The target is sperm flagellar protein 1-like from the obscura group, possibly a single domain of it.

Target sequence: MSRLTKLNDMEHLMLNHWLDTHDIKLDHHTRNQFRDALAIARVFEKIHPEVVDLHSYIPRTSVAMMIENWKIFNIRVLTKLNICISQTDMERLAVGAEGAIESLLYDLMVADYSLMMRFDSDKSFNHFDNVD

Starting antibody Fv: VH: QVQLVQSGAEVKKPGASVKVSCKAFGYTFTDYGMHWVRQAPGQGLEWVGWIVPSNALTRYAQKFQGRVTMTRDTSISTAYMELSRLRSDDTAVYYCARFVFTDIGPFLDYWGQGTMVTVSS VL: DIQMTQSPSSVSASVGDRVTIACQASQSIKSYLNWYQQRPGKAPQLLIYKASNLHSGVPSRFSGSGSGTDFTLTINSLQPEDFATYYCQQTLNFRVTFGGGTKLEIK

Predicted structure:
């Protein structure tokens, strides 16, 4: 059962804005790269380095091995963000199924806002993350 | 034809809460975002927060975090802003404004008429 | 938060004058800057979005320019209806911020 939901028009426009603010292109070439979770992990690591450990990943070219990278990304990154993707979702991402990467990126955009909100809230208590 | 109609003026005592409504007309309410912006007498515009009516996603200015709640009722195309533990410096006109996302950038195109909230002892 | 600084805070000018209003961001906002006009007792109205695009129905005497941190609003040949307060607004992140405003007054 897929947990990634199809975006409506406004959600696509919000996502396109967020992608632009982080210099993320979503074109034919980058869509193909984003079948491998390492490519997404690199993008999100630039935004939130405290959430992503790039050492967990090896670049992959086969669908079967891309799914392994998506399993690592799901366990190590998405669980920290309270996002859960199914085995079916990981398969859809690895084959570049229509709409799958947009739906995941949208959930990451929402998570980015949640992390920023926690960071701003913590400024008043001087409890910034010590991991970095 | 796009119109945002806000609830009427409110007079409150310090420590109370206020809930301002903003009813949307002339467009599909869930296709756009909604911002709340306030303006104290003689002062500039101050962003309070926003809500995405389709999924209730909200973001608030740090200054209001913990005191403001933004909600909506999609069945009547209405957004709400509730501000609690009111202080005299919360006296302001509170505006709702439609937030438009386009491929050429986001902006606030239509604004409500404003709701004066006066907080006095 | 991204701080937006407008200058001047007020300006006096005559009908027919050319006026420029500046807005500076505390960090790069690319071109995600809007300009609003607020007449006394009225809600603000959108003039310019994404630094230089005129909103529908806005007279061509208004223009915007800039990118990164430094932006300007220019009003060529002021008209009586242009005496108002002008605000810039950044929309790079969804925690938008406004400039402090520039009041344009009749000389």
């Amino acid at each position: 059962m897929s947990r990634l939901t199809k975006l409506n028009d406004m959600e696509h426009l919000m996502l396109n804005h967020w992608l632009d603010t982080h210099d993320i292109k979503l074109d034919h070439h980058t869509r193909n790269q984003f079948r491998d979770a390492l490519a997404i992990a690199r993008v999100f690591e630039k935004i939130h380095p405290e959430v992503v450990d790039l050492h967990s990943y090896i670049p992959r070219t086969s669908v079967a091995m891309m799914i392994e990278n998506w399993k690592i990304f799901n366990i190590r990154v998405l669980t920290k963000l309270n996002i859960c993707i199914s085995q079916t979702d990981m398969e859809r991402l690895a084959v570049g199924a229509e709409g799958a990467i947009e739906s995941l990126l949208y959930d990451l955009m929402v998570a980015d806002y949640s992390l920023m909100m926690r960071f701003d809230s913590d400024k008043s208590f001087n409890h910034f993350d010590n991991v970095d | 034809q796009v119109q945002l109609v806000q609830s009427g003026a409110e007079v409150k005592k310090p420590g109370a809460s206020v809930k301002v409504s903003c009813k949307a007309f002339g467009y599909t309410f869930t296709d756009y975002g909604m911002h709340w912006v306030r303006q104290a007498p003689g002062q500039g515009l101050e962003w309070v927060g926003w809500i995405v009516p389709s999924n209730a996603l909200t973001r608030y200015a740090q200054k209001f975090q913990g005191r403001v709640t933004m909600t909506r009722d999609t069945s009547i195309s209405t957004a709400y802003m509730e501000l609690s533990r009111l202080r005299s410096d919360d006296t302001a006109v509170y505006y709702c404004a439609r937030f438009v996302f386009t491929d050429i950038g986001p902006f606030l195109d239509y604004w409500g008429q404003g709701t004066m909230v006066t907080v006095s002892s | 938060d991204i701080q937006m600084t407008q200058s001047p805070s007020s300006v006096s000018a005559s009908v027919g004058d050319r006026v420029t209003i500046a807005c500076q961001a505390s960090q790069s906002i690319k071109s995600y800057l809007n300009w609003y006009q607020q007449r006394p007792g009225k809600a603000p109205q959108l003039l310019i979005y994404k630094a230089s695009n005129l909103h529908s129905g806005v007279p061509s005497r208004f223009s915007g320019s800039g990118s990164g941190t430094d932006f300007t609003l220019t009003i060529n040949s002021l008209q009586p209806e242009d005496f108002a307060t002008y605000y810039c607004q950044q929309t790079l992140n969804f925690r938008v911020t406004f400039g402090g405003g520039t009041k344009l007054e009749i000389k």

Binder residues carry H: (heavy chain) or L: (light chain), target residues have no prefix, and numbering is sequential along each chain. All structures and outcomes come from comparing computed predictions, not from measurement.

## Variant 1

Swapped into the starting design, L:L92H + L:F94V + L:V96P boosts predicted binding. All three changes lie in CDR-L3. L:H92 stays against T21 but lacks the leucine's backbone hydrogen bond to H17. L:V94 keeps Y113 while giving up the phenylalanine's contacts with M14 and H17, and L:96 has no lasting target contact as either valine or proline. These losses do not explain the gain, though proline may help by stiffening the loop. The variant becomes the baseline, the design that further changes build on.

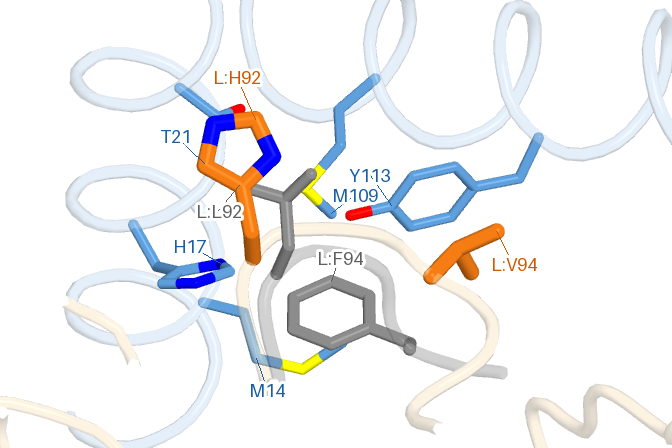
L:F94V and L:L92H near M14, H17, T21, M109 and Y113, with old side chains in gray, new ones in orange and target residues in blue. In every panel, a dashed line is a polar contact in that particular model; the text goes by what most predictions agree on, which may be fewer bonds.

## Variant 2

Here the variant is H:Y32I + H:T102R + L:T91L, and its predicted binding is weaker than the baseline's. H:32 in CDR-H1 only grazes M10 with either side chain, while arginine at H:102 in CDR-H3 loses the threonine's faint contact with L13. L:91 still hydrogen-bonds to H17 through its backbone, and H:W50 and H:L57 gain contact with Y113. Little in these contacts accounts for the decline, and the changes are dropped.

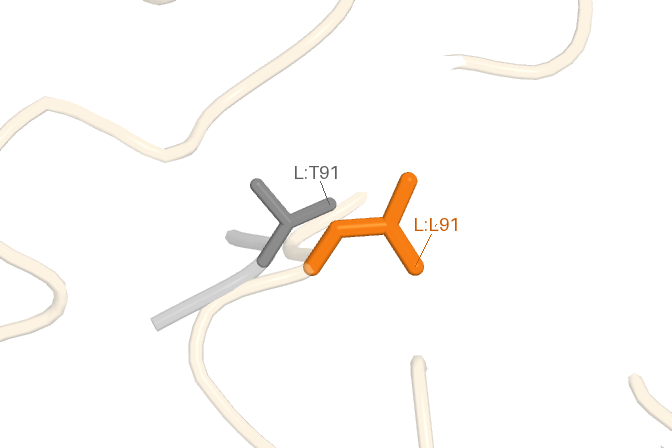
L:T91L, with no target residue near enough to be drawn.

## Variant 3

The thing to know about H:Y32V + L:K30T + L:V94K is that it weakens the modelled interaction. L:K30 in CDR-L1 forms salt bridges with D20 and D23 and a hydrogen bond to the D20 backbone, all of which the short, neutral threonine loses. L:K94 stays on Y113 and adds a hydrogen bond to the D112 backbone. H:32 remains marginal, and H:F101 loses M10. The missing charge pairing is a plausible cause, though it is not tested alone. The baseline stands.

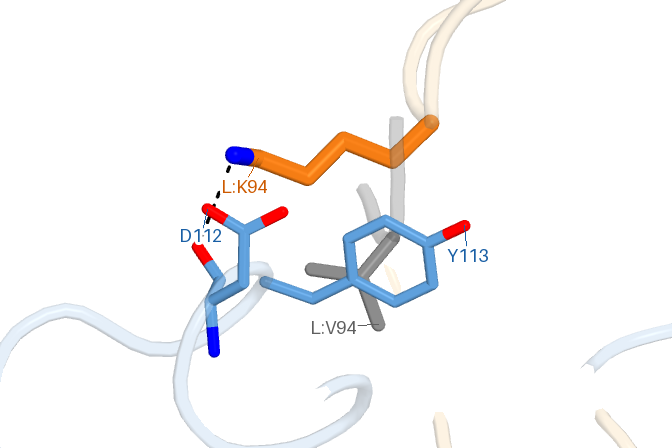
L:V94K beside D112 and Y113.

## Variant 4

Introduced into the baseline, H:D31F + H:N55L + L:K30V severely impairs predicted binding. Each change replaces a polar side chain with a hydrophobic one. In the baseline, H:D31 brushes M10, H:N55 in CDR-H2 hydrogen-bonds to E11 and Y106, and L:K30 pairs with D20 and D23. The variant cannot be placed reliably on the target, so its contacts are unknown. Leucine and valine side chains cannot make those polar bonds, which may contribute. Nothing is kept.

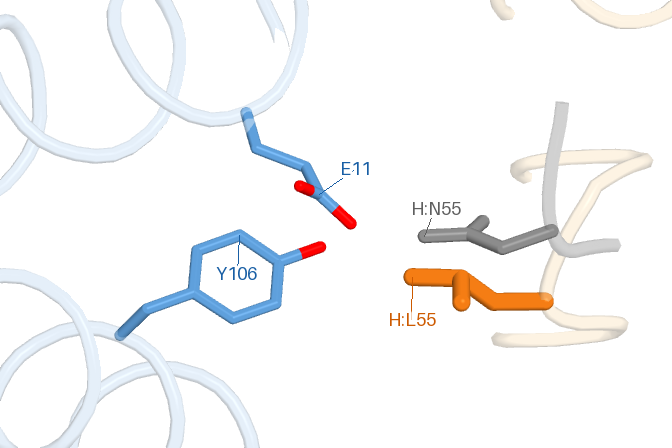
H:N55L with E11 and Y106.

## Variant 5

For L:Y32W + L:T91Q, computed binding is far weaker than that of the baseline. L:Y32 in CDR-L1 normally rests against H17 and D20 and hydrogen-bonds to D20, while the L:T91 backbone bonds to H17. No dependable model of the new complex emerges. Tryptophan lacks the tyrosine hydroxyl and both replacements are larger, so a lost bond or crowding around H17 could be responsible. The baseline is unchanged.

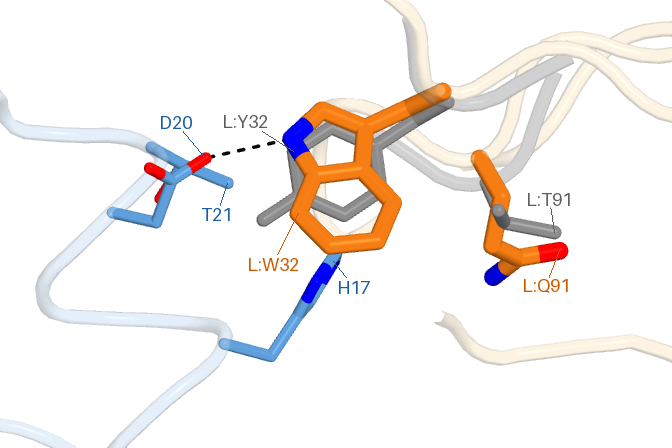
L:Y32W and L:T91Q with H17, D20 and T21.

## Variant 6

The main point about H:F99W + L:V94M is that it strengthens the predicted interaction. In CDR-H3, H:F99 has no stable contact with the target, whereas the larger tryptophan reaches M10. L:M94 keeps Y113 and adds M14. The binder shifts, bringing L:Y32 against T21 and costing both the H:N55 hydrogen bond to Y106 and the H:R59 contact with M117. Better coverage of the target's nonpolar methionines probably outweighs those losses. Both changes enter the baseline.

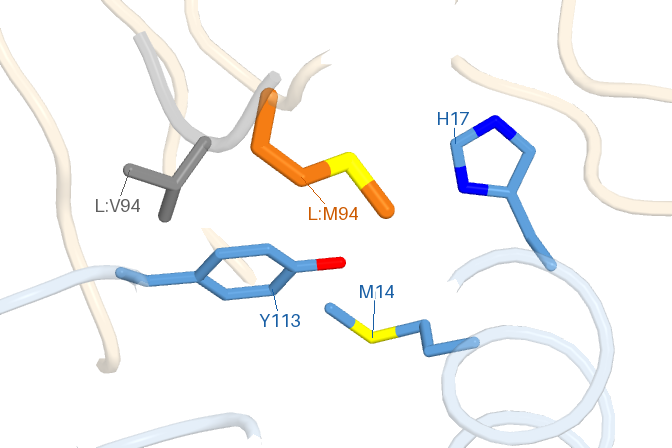
L:V94M among M14, H17 and Y113.

## Variant 7

Applied to this baseline, H:Y32I + H:L57F + H:T102I impairs modelled binding. H:L57 in CDR-H2 only skims Y106, while phenylalanine there lies against V110 and Y113. The isoleucines at H:32 and H:102 remain at the fringes of M10 and L13, respectively. The contacts offer no clear reason for the result, but they show that added hydrophobic contact need not improve a design. The changes are discarded.

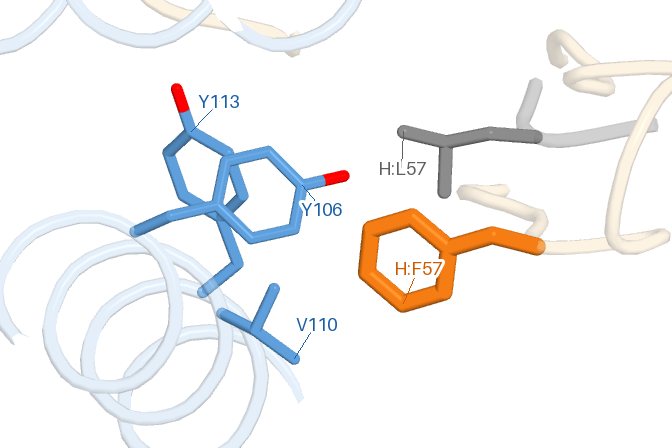
H:L57F near Y106, V110 and Y113.

## Variant 8

Next is H:N55M + H:L57Y + H:F101V, whose predicted binding falls far below the baseline's. H:N55 and H:L57 touch the target only lightly in this baseline, but H:F101 in CDR-H3 spans M10, L13, M14 and H17 along one helix face. Valine would cover less of that face, while the CDR-H2 replacements add bulk. The new arrangement is too uncertain to show which matters, and none of the changes is retained.

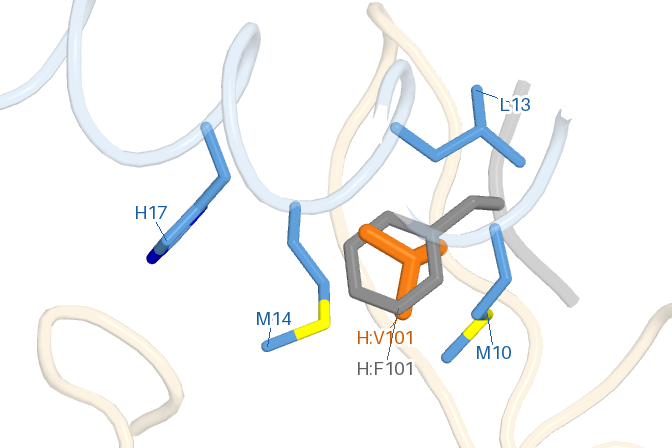
H:F101V with M10, L13, M14 and H17.

## Variant 9

The upshot of H:Y32M + L:R95K is that it leaves the predicted interaction about the same. L:R95 in CDR-L3 has no persistent partner in the baseline, and lysine there forms a salt bridge with D120. H:M32 grazes M10 just as tyrosine does. The new ion pair may do little more than repay the cost of taking its charges out of water. The baseline stays.

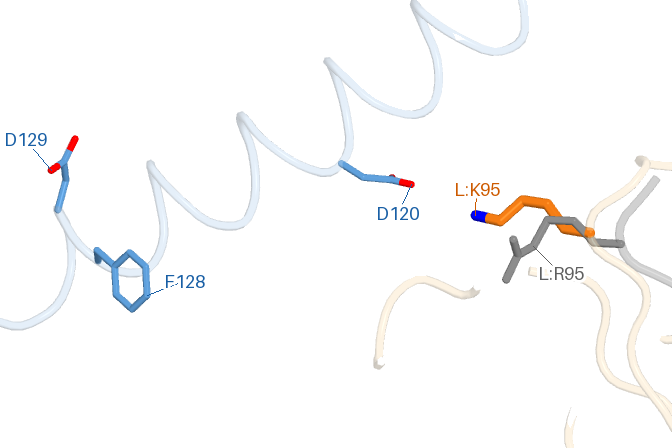
L:R95K with D120, F128 and D129.

## Variant 10

Placed in the baseline, H:G33K + H:L57I sharply reduces computed binding. H:G33 in CDR-H1 sits at the edge of M10, and the lysine replacing it finds no stable partner. H:57 trades a faint contact with Y106 for one with V110. The binder moves, and H:V52 comes away from M10. A long, charged side chain probably fits poorly beside this nonpolar patch, although H:L57I may share the blame. Both changes are dropped.

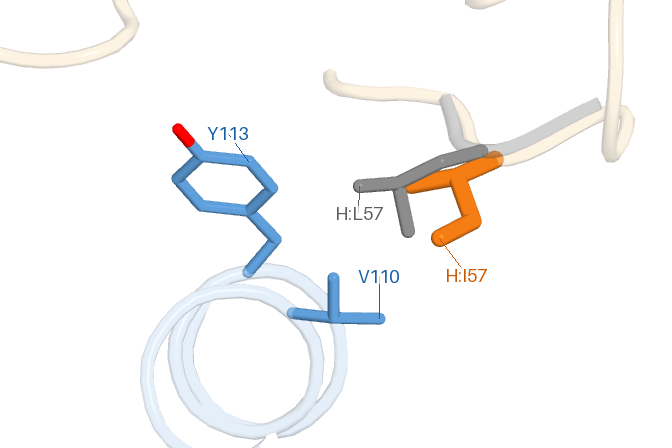
H:L57I near V110 and Y113, with the old binder superimposed on the new pose.

## Variant 11

With H:V52Y + H:F101S, predicted binding is on par with the baseline. Tyrosine at H:52 in CDR-H2 covers M10 and M14 as valine does. The small serine at H:101 gives up the phenylalanine's broad contact and only brushes L13 and M14. The binder resettles, with H:W50 meeting Y113 and framework residue H:Q65 meeting M117. These gains or the larger H:Y52 may offset the loss, so serine alone is not shown to be harmless. The pair is not adopted.

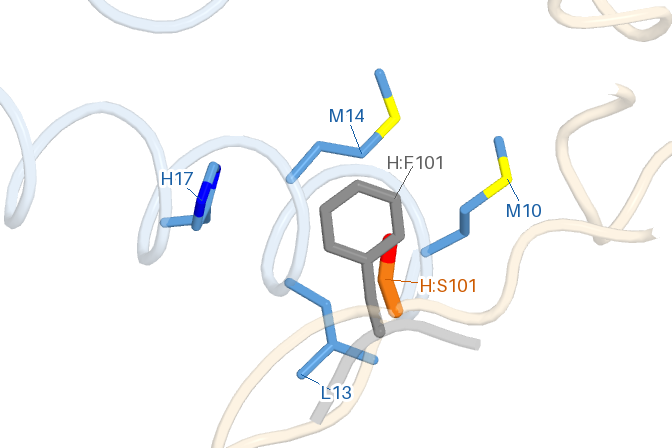
H:F101S facing M10, L13, M14 and H17.

## Variant 12

What matters about H:W99Y + H:F101Y is that it weakens the modelled interaction. H:Y99 loses the tryptophan's hold on M10, and H:Y101 keeps L13 and M14 but not M10 or H17. As the binder shifts, H:V52 also leaves M10, H:W50 meets Y113, and H:R59 exchanges Y113 for a salt bridge with D120. Both changes preserve aromatic character, yet M10 is left less covered, a likely reason for the decline. The baseline holds.

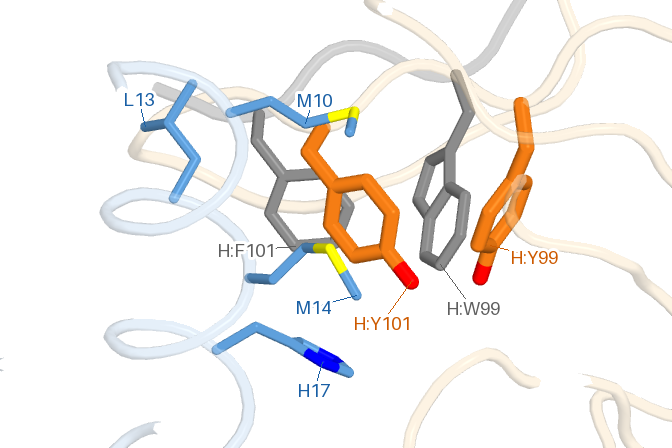
H:F101Y and H:W99Y with M10, L13, M14 and H17.

## Variant 13

Added to the baseline, H:D31N + L:R95K does not appreciably alter predicted binding. H:31 stays at the margin of M10 with or without its charge. L:K95 again pairs with D120, while H:W50 gains Y113 and H:N55 hydrogen-bonds to Y106. As in variant 9, the salt bridge comes with no net benefit, and the changes are left out.

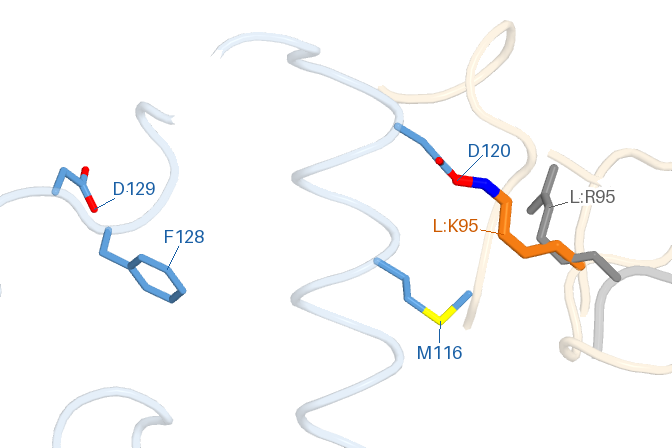
L:R95K with M116, D120, F128 and D129.

## Variant 14

The variant assessed here is H:Y32W + L:Y32R + L:R95Y, and it is predicted to bind more weakly than the baseline. H:W32 settles onto M10 and L13, where tyrosine hardly reaches the target. L:R32 keeps the contacts with H17 and T21, hydrogen-bonds to both, and replaces the hydrogen bond to D20 with a salt bridge. L:Y95, unlike arginine, meets M116 and M117 and bonds to the Y113 backbone. The richer contacts leave the decline unexplained, and the changes are not kept.

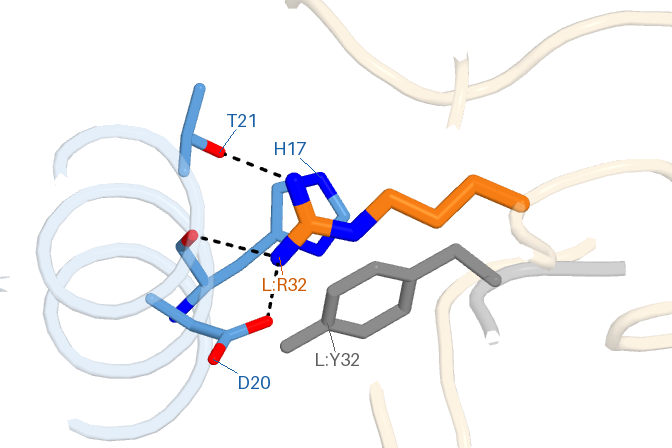
L:Y32R beside H17, D20 and T21.

## Variant 15

The thing to note about H:Y32T + L:M94V is that it leaves the computed interaction essentially alone. L:V94 retains Y113 and loses M14, while H:32 still only skims M10. Returning to valine at little apparent cost hints that H:F99W matters more in variant 6, although the accompanying H:Y32T prevents a clean comparison. The baseline keeps H:Y32 and L:M94.

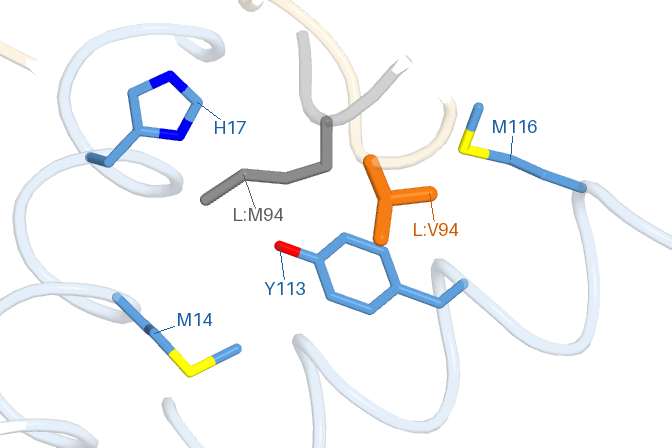
L:M94V with M14, H17, Y113 and M116.

## Variant 16

Swapped into the baseline, H:R59S + L:M94Y lowers predicted binding. H:R59 in CDR-H2 lies against Y113, whereas the much shorter serine manages only a glancing contact with M117. L:Y94 touches Y113 but not M14. Since variant 15 tolerates losing that M14 contact, the likelier causes are the missing arginine or a poor fit for the tyrosine hydroxyl. Neither change is carried forward.

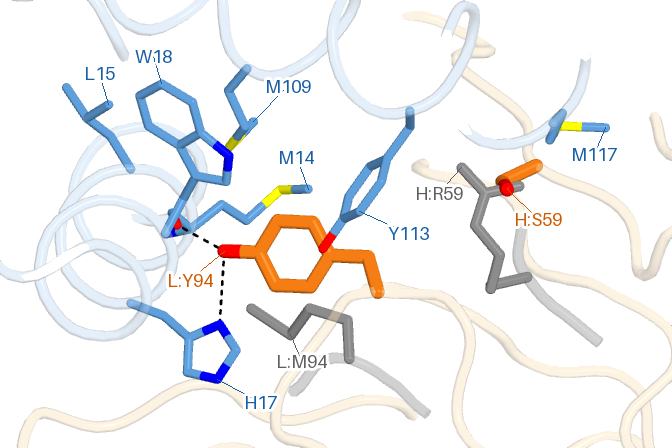
L:M94Y and H:R59S among M14, L15, H17, W18, M109, Y113 and M117.

## Variant 17

For H:F101I + L:M94F, modelled binding is stronger than that of the baseline. H:I101 keeps M10, L13 and M14 but releases H17. L:F94, the residue of the starting design, adds H17 to the methionine's contacts with M14 and Y113. Elsewhere, H:W99 extends to M14, H:Q65 meets M117 and H:N55 hydrogen-bonds to Y106. The changes may be complementary, with the light-chain ring taking over H17 as the heavy-chain side chain shrinks. Both are kept.

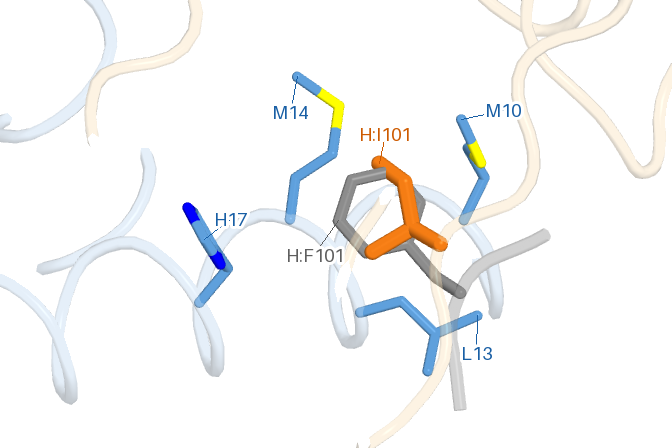
H:F101I with M10, L13, M14 and H17.

## The resulting design

Variant 17 is the best overall. It differs from the start by H:F99W + H:F101I + L:L92H + L:V96P and is predicted to bind far better, though confidence in its modelled interface is only moderate.

Final sequence: VH: QVQLVQSGAEVKKPGASVKVSCKAFGYTFTDYGMHWVRQAPGQGLEWVGWIVPSNALTRYAQKFQGRVTMTRDTSISTAYMELSRLRSDDTAVYYCARWVITDIGPFLDYWGQGTMVTVSS VL: DIQMTQSPSSVSASVGDRVTIACQASQSIKSYLNWYQQRPGKAPQLLIYKASNLHSGVPSRFSGSGSGTDFTLTINSLQPEDFATYYCQQTHNFRPTFGGGTKLEIK

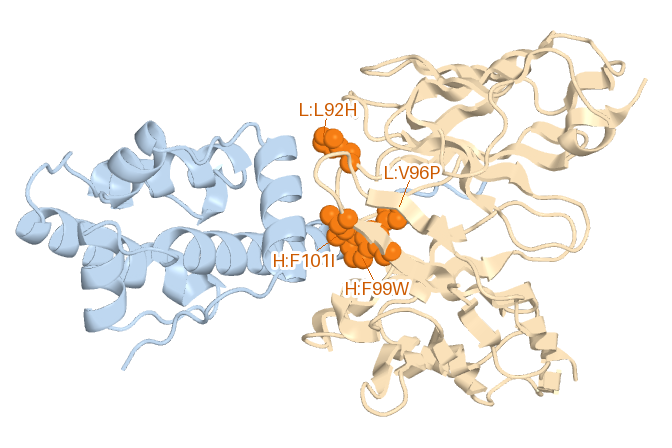
The whole final complex, with the target in pale blue, the binder in pale orange and side chains that differ from the start as orange spheres.

## What the target wants

The predictions favor nonpolar cover over the helix face bearing M10, L13 and M14. Tryptophan at H:99 and isoleucine at H:101 provide it, alongside H:V52 and H:W50. Phenylalanine at L:94 spans M14, H17 and Y113, though valine and methionine also serve in improved designs, so the preferred size seems to depend on the neighbors. H:L57 and H:R59 cover V110 and Y113.

Around that core, the favored designs keep polar partners: L:K30 for the acidic D20 and D23, L:Y32 against H17 and bonded to D20, and H:N55 near E11 and Y106. The CDR-L3 backbone hydrogen-bonds to H17, with L:H92 resting on T21.

Because every variant combines changes, the cautions are inferences. The predictions disfavor uncovering M10, putting a long, charged residue at H:33, removing the L:K30 charge, shortening H:R59, and enlarging L:32 and L:91 together. No variant that alters H:32, H:57 or L:95 improves on its baseline, even when it adds a salt bridge or aromatic contact.